# Fitting a minibinder to a mechanosensitive channel domain

How does a small protein grip a surface that mixes oily and charged groups? This site, on a mechanosensitive ion channel domain-containing protein from Thiobacillus sp., sets hydrophobic strands beside a helix and a partly polar loop. A binder must cover the nonpolar side chains without stranding groups that need hydrogen bonds.

All structures here are computed, and every verdict on binding comes from a prediction of the interface, not a measurement.

Target: MNRRLDIEVGVAYGSDPAQVVALLKRVIAATPDVAQHPEPTVLFLRLGASSLDFSVRACTHDFSNWANVRSDLMTRIYAALNEAGIEIPFPQQDLHLRSVSEQAAAMLATPRPTADES

Starting binder: MNEYLKEQFEKLSPKTQEQLKELIRLMKEGKKEEAIELFKKMLEENPDEEAKEIIVNVLLAANEDGGDYSEVIRKGLEHVRR

Modelled complex:
Amino acid sequence: MNRRLDIEVGVAYGSDPAQVVALLKRVIAATPDVAQHPEPTVLFLRLGASSLDFSVRACTHDFSNWANVRSDLMTRIYAALNEAGIEIPFPQQDLHLRSVSEQAAAMLATPRPTADES
Amino acid sequence: MNEYLKEQFEKLSPKTQEQLKELIRLMKEGKKEEAIELFKKMLEENPDEEAKEIIVNVLLAANEDGGDYSEVIRKGLEHVRR
């Protein structure tokens, strides 16, 4: 018996929405206990004030453990976004103000990072 | 996802539905810059967030079907911030 999962994920404006959709679909396909049928979907959800928001919709094989599957999927999604260099627009509290400033300085001093680079 | 997107597409105004068909036609004809401008216009003319959501999802689906809509979608969404 399957349970439905619905996860919302935000990425920074300037991100490539088609890249995000493809990445999210790949992560879902690699996640244990996510049912292949019905096929998982990724939808653009809204133009947020600071983020482009997406919805990941899937079902789990393990209806008694769905919360852990949901948590695992979310963790994998955020790891994949970070690895792809896709900016997540809700940085950790004000504790990272210095790193935001360094990021801005790096953008002025060097070319932007690209997702194409291996 | 054809059935879901078809239902969502039908919620758009007739004008917006025609604009989406025109945008896809422009892309098939290689007229990417015209498609970008049409997309920006569609987003400005549809302040309703549900309409924007549908428009973007239709273009994302077209991209998965083998088109090259990444630049059109990205540029249109960046424009909305203005």

The 82-residue binder meets the site mainly through its fourth and fifth helices. Each round alters the working design, the best so far. Changed residues always belong to the binder, and their contact partners to the target.

## Round 1: tryptophan in place of Leu77

Leu77, on the fifth helix, rests against the target's Phe44, Leu47 and Leu52. What does a larger side chain do here?

Prediction: The complex is strongly destabilized. Tryptophan keeps Leu47 and reaches Tyr13 but leaves Phe44 and Leu52. Its rigid rings are probably too bulky, and leucine stays.

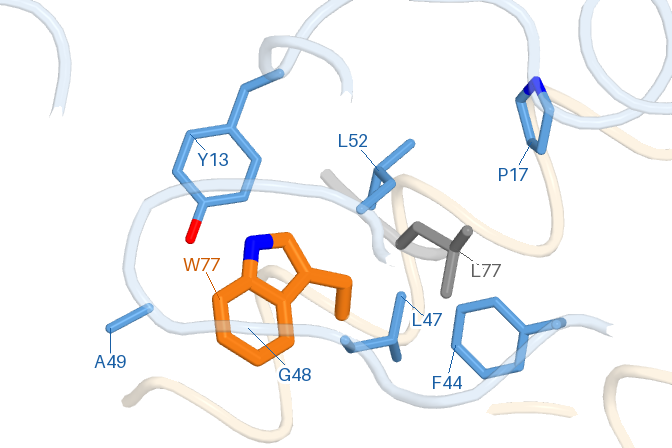
Tryptophan in place of Leu77 near the target's Tyr13, Phe44, Leu47 and Leu52, with the old side chain gray, the new orange and target residues blue. Dashes in these pictures mark polar contacts in a single prediction; some don't hold up in repeat predictions, and the text doesn't count them.

## Round 2: lysine in place of Val56

Val56, on the fourth helix, lies against the target's Phe44. Can a long, charged residue take over?

Prediction: Lysine greatly destabilizes the complex, and the model finds no reliable placement for the binder. Burying a charge against an aromatic ring is likely costly. Valine remains.

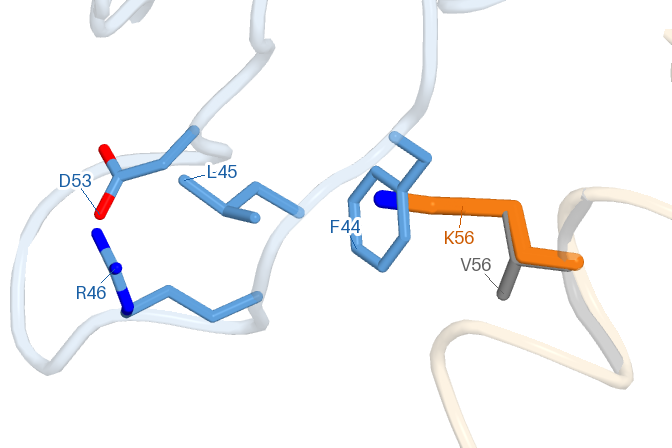
Lysine in place of Val56, overlaid on the earlier pose near the target's Phe44 and Leu45.

## Round 3: valine in place of Leu60

Leu60 covers Pro17, Ala18 and Val21 on the target's helix. Will a shorter hydrophobe serve?

Prediction: Stability falls sharply, so leucine stays. Valine touches the same residues, while the binder's Glu53 gains Arg46 and its Asn63 gains Ala18. These contacts don't explain the loss; valine may fill the space less well, and it favors helices less.

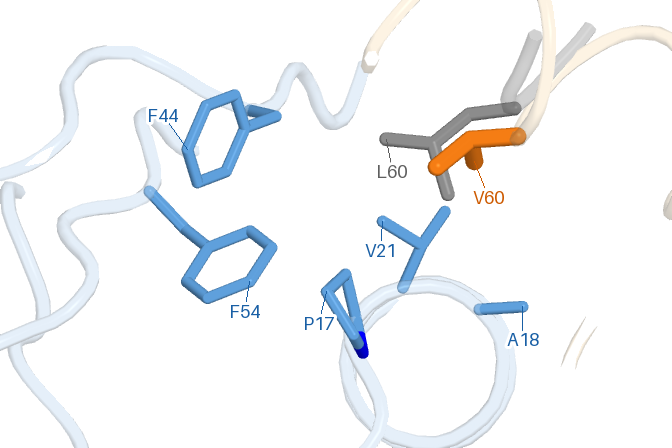
Valine in place of Leu60 beside the target's Pro17, Ala18 and Val21.

## Round 4: isoleucine in place of Leu77

What happens if the leucine touching Phe44, Leu47 and Leu52 keeps its size but branches closer to the backbone?

Prediction: Isoleucine stabilizes the complex and joins the working design. It contacts Tyr13 and Leu47, and the binder's Arg74 now meets Asp16. Tryptophan had the same partners, so the difference probably lies in isoleucine's more compact fit.

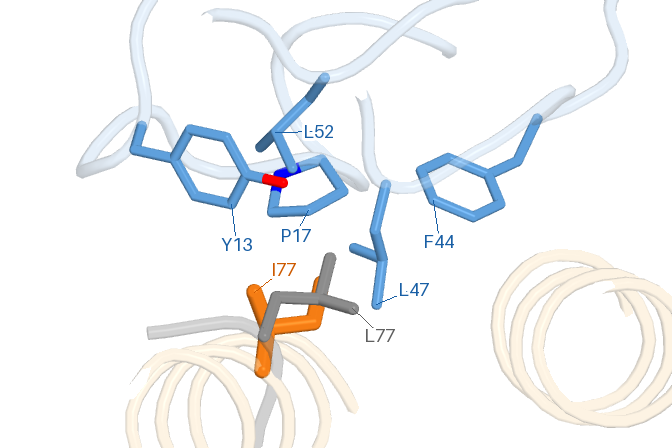
Isoleucine in place of Leu77 among the target's Tyr13, Phe44, Leu47 and Leu52.

## Round 5: tryptophan in place of Tyr4, valine in place of Arg81

Tyr4, on the first helix, touches the target's Leu43; Arg81, in the binder's tail, leans on Tyr13. How do more hydrophobic replacements fare?

Prediction: Together they destabilize the complex and are dropped. Both keep their partners, leaving the cause unclear. Tryptophan may crowd Leu43, or valine may cover Tyr13 less well than arginine's long chain.

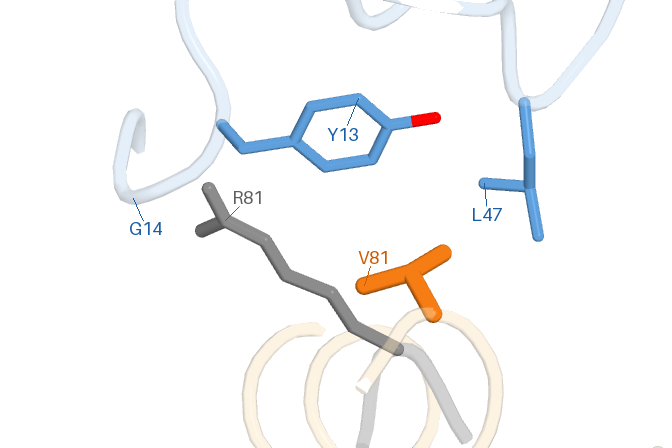
Valine in place of Arg81 near the target's Tyr13 and Leu47.

## Round 6: tryptophan in place of Tyr4, methionine in place of Arg81

With Tyr4 on Leu43 and Arg81 on Tyr13 again the baseline, what if tryptophan comes with a longer, flexible partner?

Prediction: This pair destabilizes the complex severely and is also discarded. Trp4 holds Leu43, and Met81 reaches both Tyr13 and Leu47. The binder's Ile77 gains Leu52, while its Glu53 loses Leu45. Alongside tryptophan, methionine thus fares worse than valine, perhaps by shifting the binder's seating.

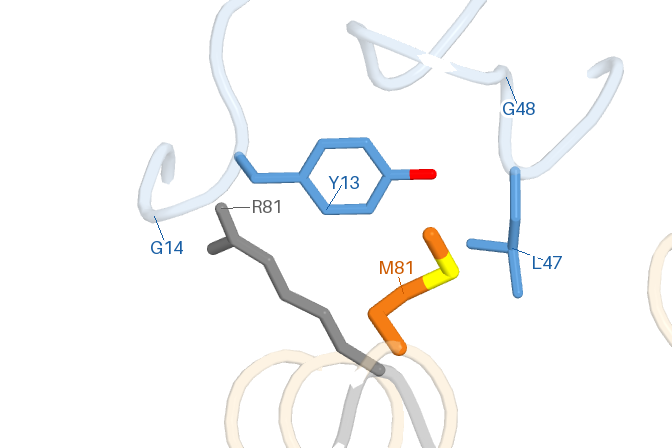
Methionine in place of Arg81 near the target's Tyr13 and Leu47.

## Round 7: aspartate in place of Glu53

Glu53, on the fourth helix, rests on the target's Leu45. Does it matter if the acid is a carbon shorter?

Prediction: It does: the complex is destabilized, and glutamate stays. Aspartate trades Leu45 for Arg46 and a hydrogen bond to Leu47's backbone, while the binder's Leu60 picks up Phe44. Aspartate's poor helix-forming tendency, or its charge near oily strands, may outweigh those gains.

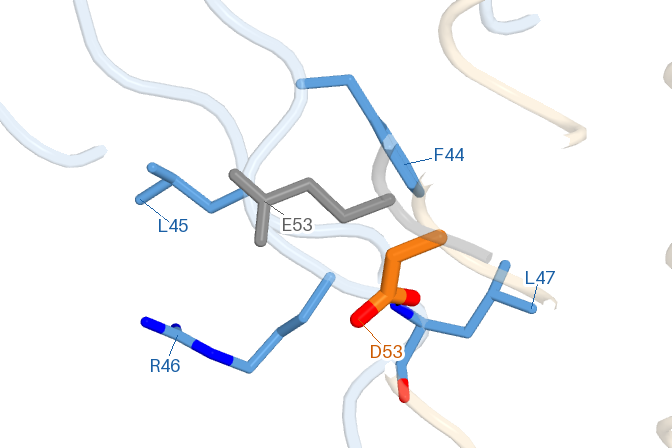
Aspartate in place of Glu53 along the target's Leu45, Arg46 and Leu47.

## Round 8: histidine in place of Asn63, glutamine in place of Arg74

Asn63 only grazes the target's Ala18, and Arg74 lies against Asp16. What do a ring and a neutral amide bring?

Prediction: The pair stabilizes the complex, and both carry forward. His63 settles onto Ala18, while Gln74 maintains contact with Asp16. Better coverage of Ala18 is a plausible reason, though neither change is tested alone.

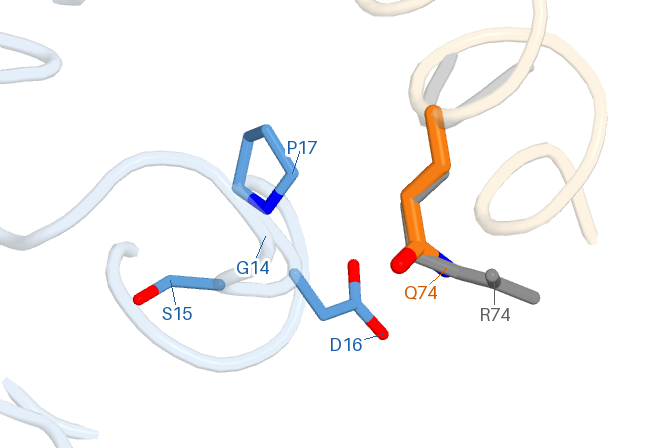
Glutamine in place of Arg74 beside the target's Gly14, Ser15 and Asp16.

## Round 9: glutamine in place of Asn57, phenylalanine in place of Leu60

Asn57 touches the target's Phe44 and hydrogen-bonds to its backbone; Leu60 covers Pro17, Ala18 and Val21. Is there room to enlarge both?

Prediction: The complex is heavily destabilized, with no trustworthy binding arrangement, so neither is kept. Glutamine could overshoot the backbone bond, or phenylalanine could push the helices apart.

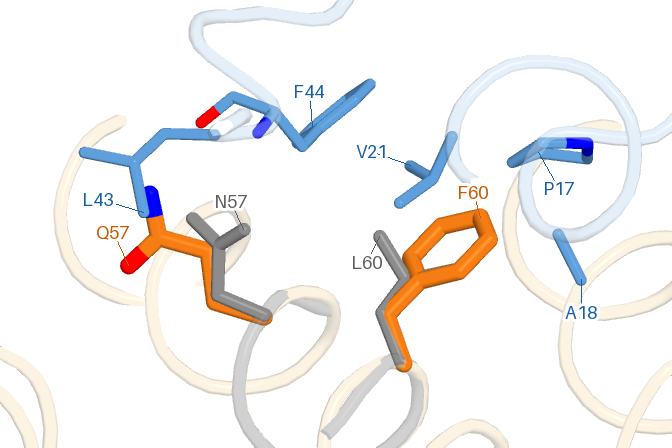
Glutamine in place of Asn57 and phenylalanine in place of Leu60, overlaid on the earlier pose near the target's Pro17, Val21 and Phe44.

## Round 10: valine in place of Glu53, methionine in place of Arg81

Glu53 contacts Leu45, and Arg81 contacts Tyr13. What follows when both charges give way to hydrophobes?

Prediction: Stability is essentially unchanged, and the working design stands. Val53 touches Phe44 as well as Leu45, and Met81 stays on Tyr13. Both may be neutral, or a gain at one may cancel a loss at the other.

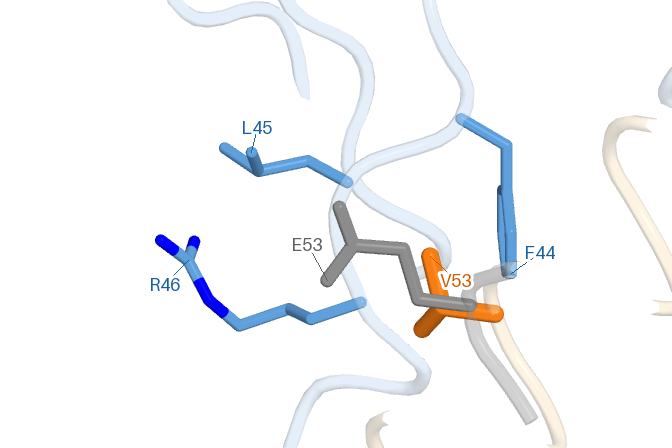
Valine in place of Glu53 beside the target's Phe44 and Leu45.

## Round 11: glutamine in place of Glu53, leucine in place of Ser70

Glu53 sits on Leu45, while Ser70, on the fifth helix, hydrogen-bonds to the target's Asp16. How does losing a charge and a hydroxyl play out?

Prediction: A large destabilization rules the pair out. Gln53 still touches Leu45, but Leu70 presses on Asp16 without a hydrogen bond. Depriving that carboxylate of its partner seems the likelier cause, although glutamine may contribute.

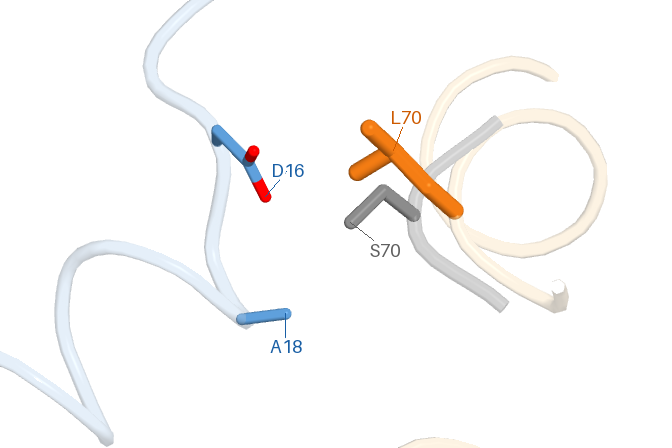
Leucine in place of Ser70 near the target's Asp16 and Ala18.

## Round 12: threonine in place of Asn57

Can a hydroxyl stand in for the amide that bonds to Phe44's backbone?

Prediction: Threonine destabilizes the complex, so asparagine remains. The hydrogen bond disappears and Thr57 only brushes Phe44, although the binder's Lys52 gains Leu47 and its Leu60 gains Phe44. Threonine is probably too short to reach the strand's backbone.

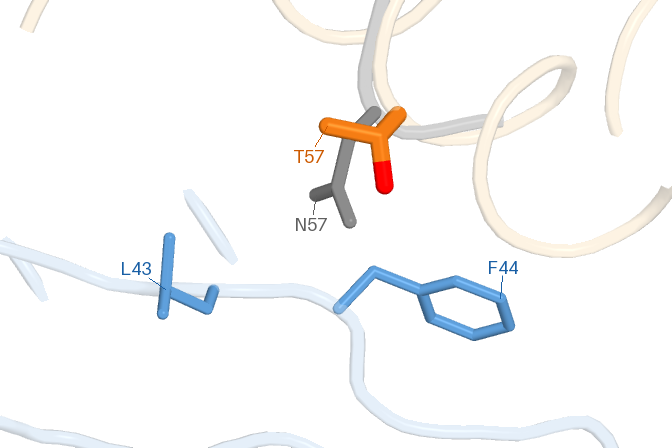
Threonine in place of Asn57 beside the target's Leu43 and Phe44.

## Round 13: phenylalanine in place of Tyr4, glycine in place of Lys52

Tyr4 rests on Leu43, and Lys52, on the fourth helix, skims Leu47. What does trimming both do?

Prediction: The complex loses a great deal of stability, and both are rejected. Phe4 scarcely reaches Leu43, and Gly52 has no lasting target contact. Weaker packing, glycine's tendency to loosen helices, or both could be responsible.

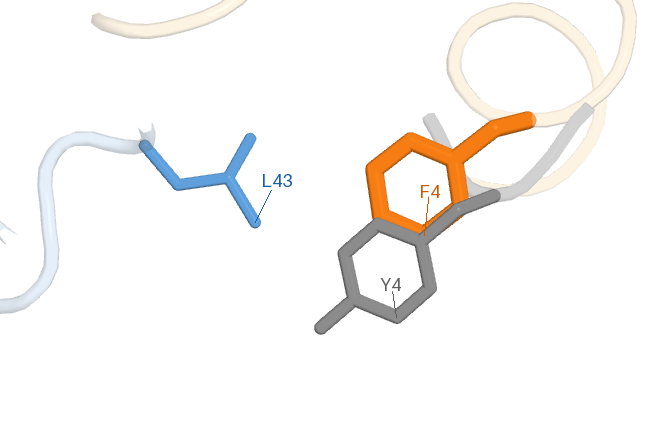
Phenylalanine in place of Tyr4 beside the target's Leu43.

## Round 14: alanine in place of Glu53, lysine in place of Glu71

Glu53 touches Leu45, whereas Glu71, on the fifth helix, makes no persistent target contact. What comes of replacing both acids?

Prediction: The complex is stabilized, and both changes enter the working design. Ala53 lightly touches Phe44 and Leu45, and Lys71 also stays clear of the target, so contacts explain little. Alanine may steady its helix, or the more positive charge may suit the target's Asp16.

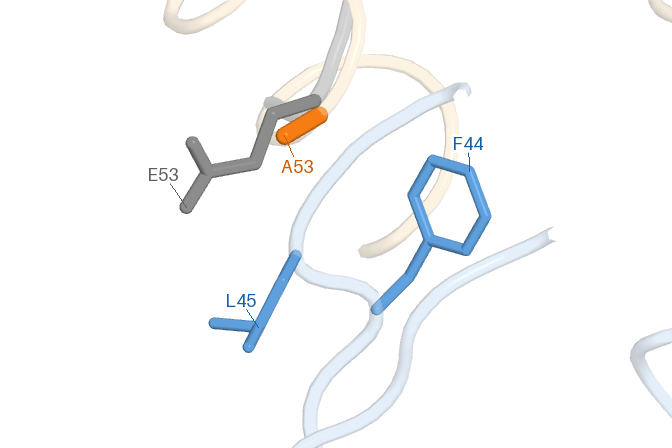
Alanine in place of Glu53 near the target's Phe44 and Leu45.

## Round 15: histidine in place of Gln74

Gln74 lies against Asp16 in the target's loop. How does a ring behave there?

Prediction: Histidine destabilizes the complex, and glutamine is retained. His74 hydrogen-bonds to Gly14's backbone but gives up Asp16. A flexible side chain may follow this loop better than a rigid ring.

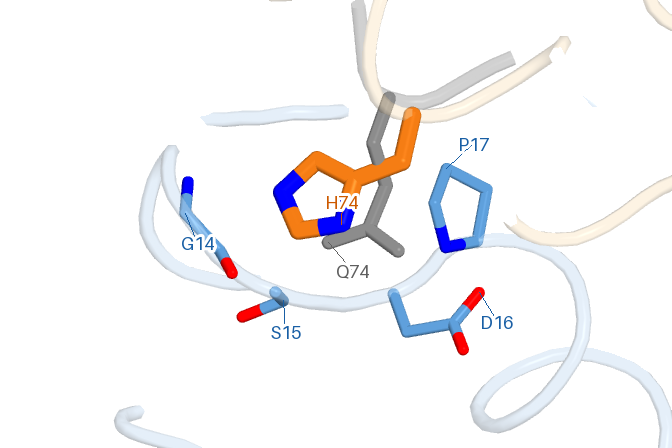
Histidine in place of Gln74 beside the target's Gly14, Ser15 and Asp16.

## Round 16: serine in place of Ala51

Ala51, on the fourth helix, has no regular partner on the target. Does a hydroxyl alter anything?

Prediction: Stability stays about level, probably because serine also sits outside the interface. Alanine is kept.

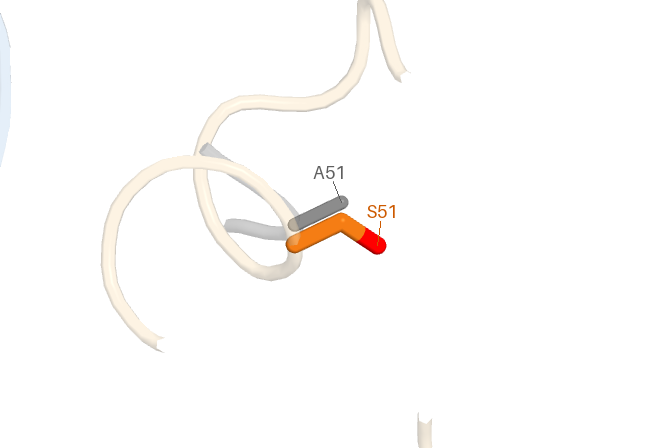
Serine in place of Ala51, with no target residue near enough to draw.

## What this target wants

The best design is the one from round 14, carrying Ala53, His63, Lys71, Gln74 and Ile77. It is predicted to form a far more stable complex than the starting binder, with a confidently modelled interface.

Final binder: MNEYLKEQFEKLSPKTQEQLKELIRLMKEGKKEEAIELFKKMLEENPDEEAKAIIVNVLLAAHEDGGDYSKVIQKGIEHVRR

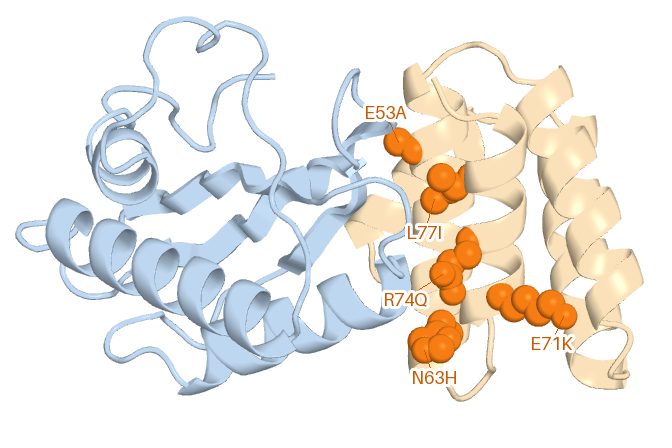
The final complex, with the target pale blue, the binder pale orange and side chains that differ from the start as orange spheres.

The predictions favor a core of medium-sized aliphatic side chains: the binder's Val56 on the target's Phe44, Leu60 on Pro17, Ala18 and Val21, and Ile77 on Tyr13, Leu47 and, in the final model, Leu52. Ile73, never varied, also covers Pro17.

They favor well-placed polar partners too: Asn57 bonding to Phe44's backbone, and Ser70 and Gln74 meeting Asp16. At the rim, Tyr4 covers Leu43, His63 covers Ala18 and Arg81 lies on Tyr13, while the untested Glu64 forms a salt bridge with Lys25. Support for Tyr4, His63, Ser70 and Arg81 comes only from paired changes, as does that for Ala53 and Lys71.

The models argue against a charge at binder position 56, a shortened side chain at 57 or 60, aspartate at 53, histidine at 74 and a bulky ring at 77. An added contact or hydrogen bond is no guarantee of predicted stability; side chains that fit the available space appear to matter more.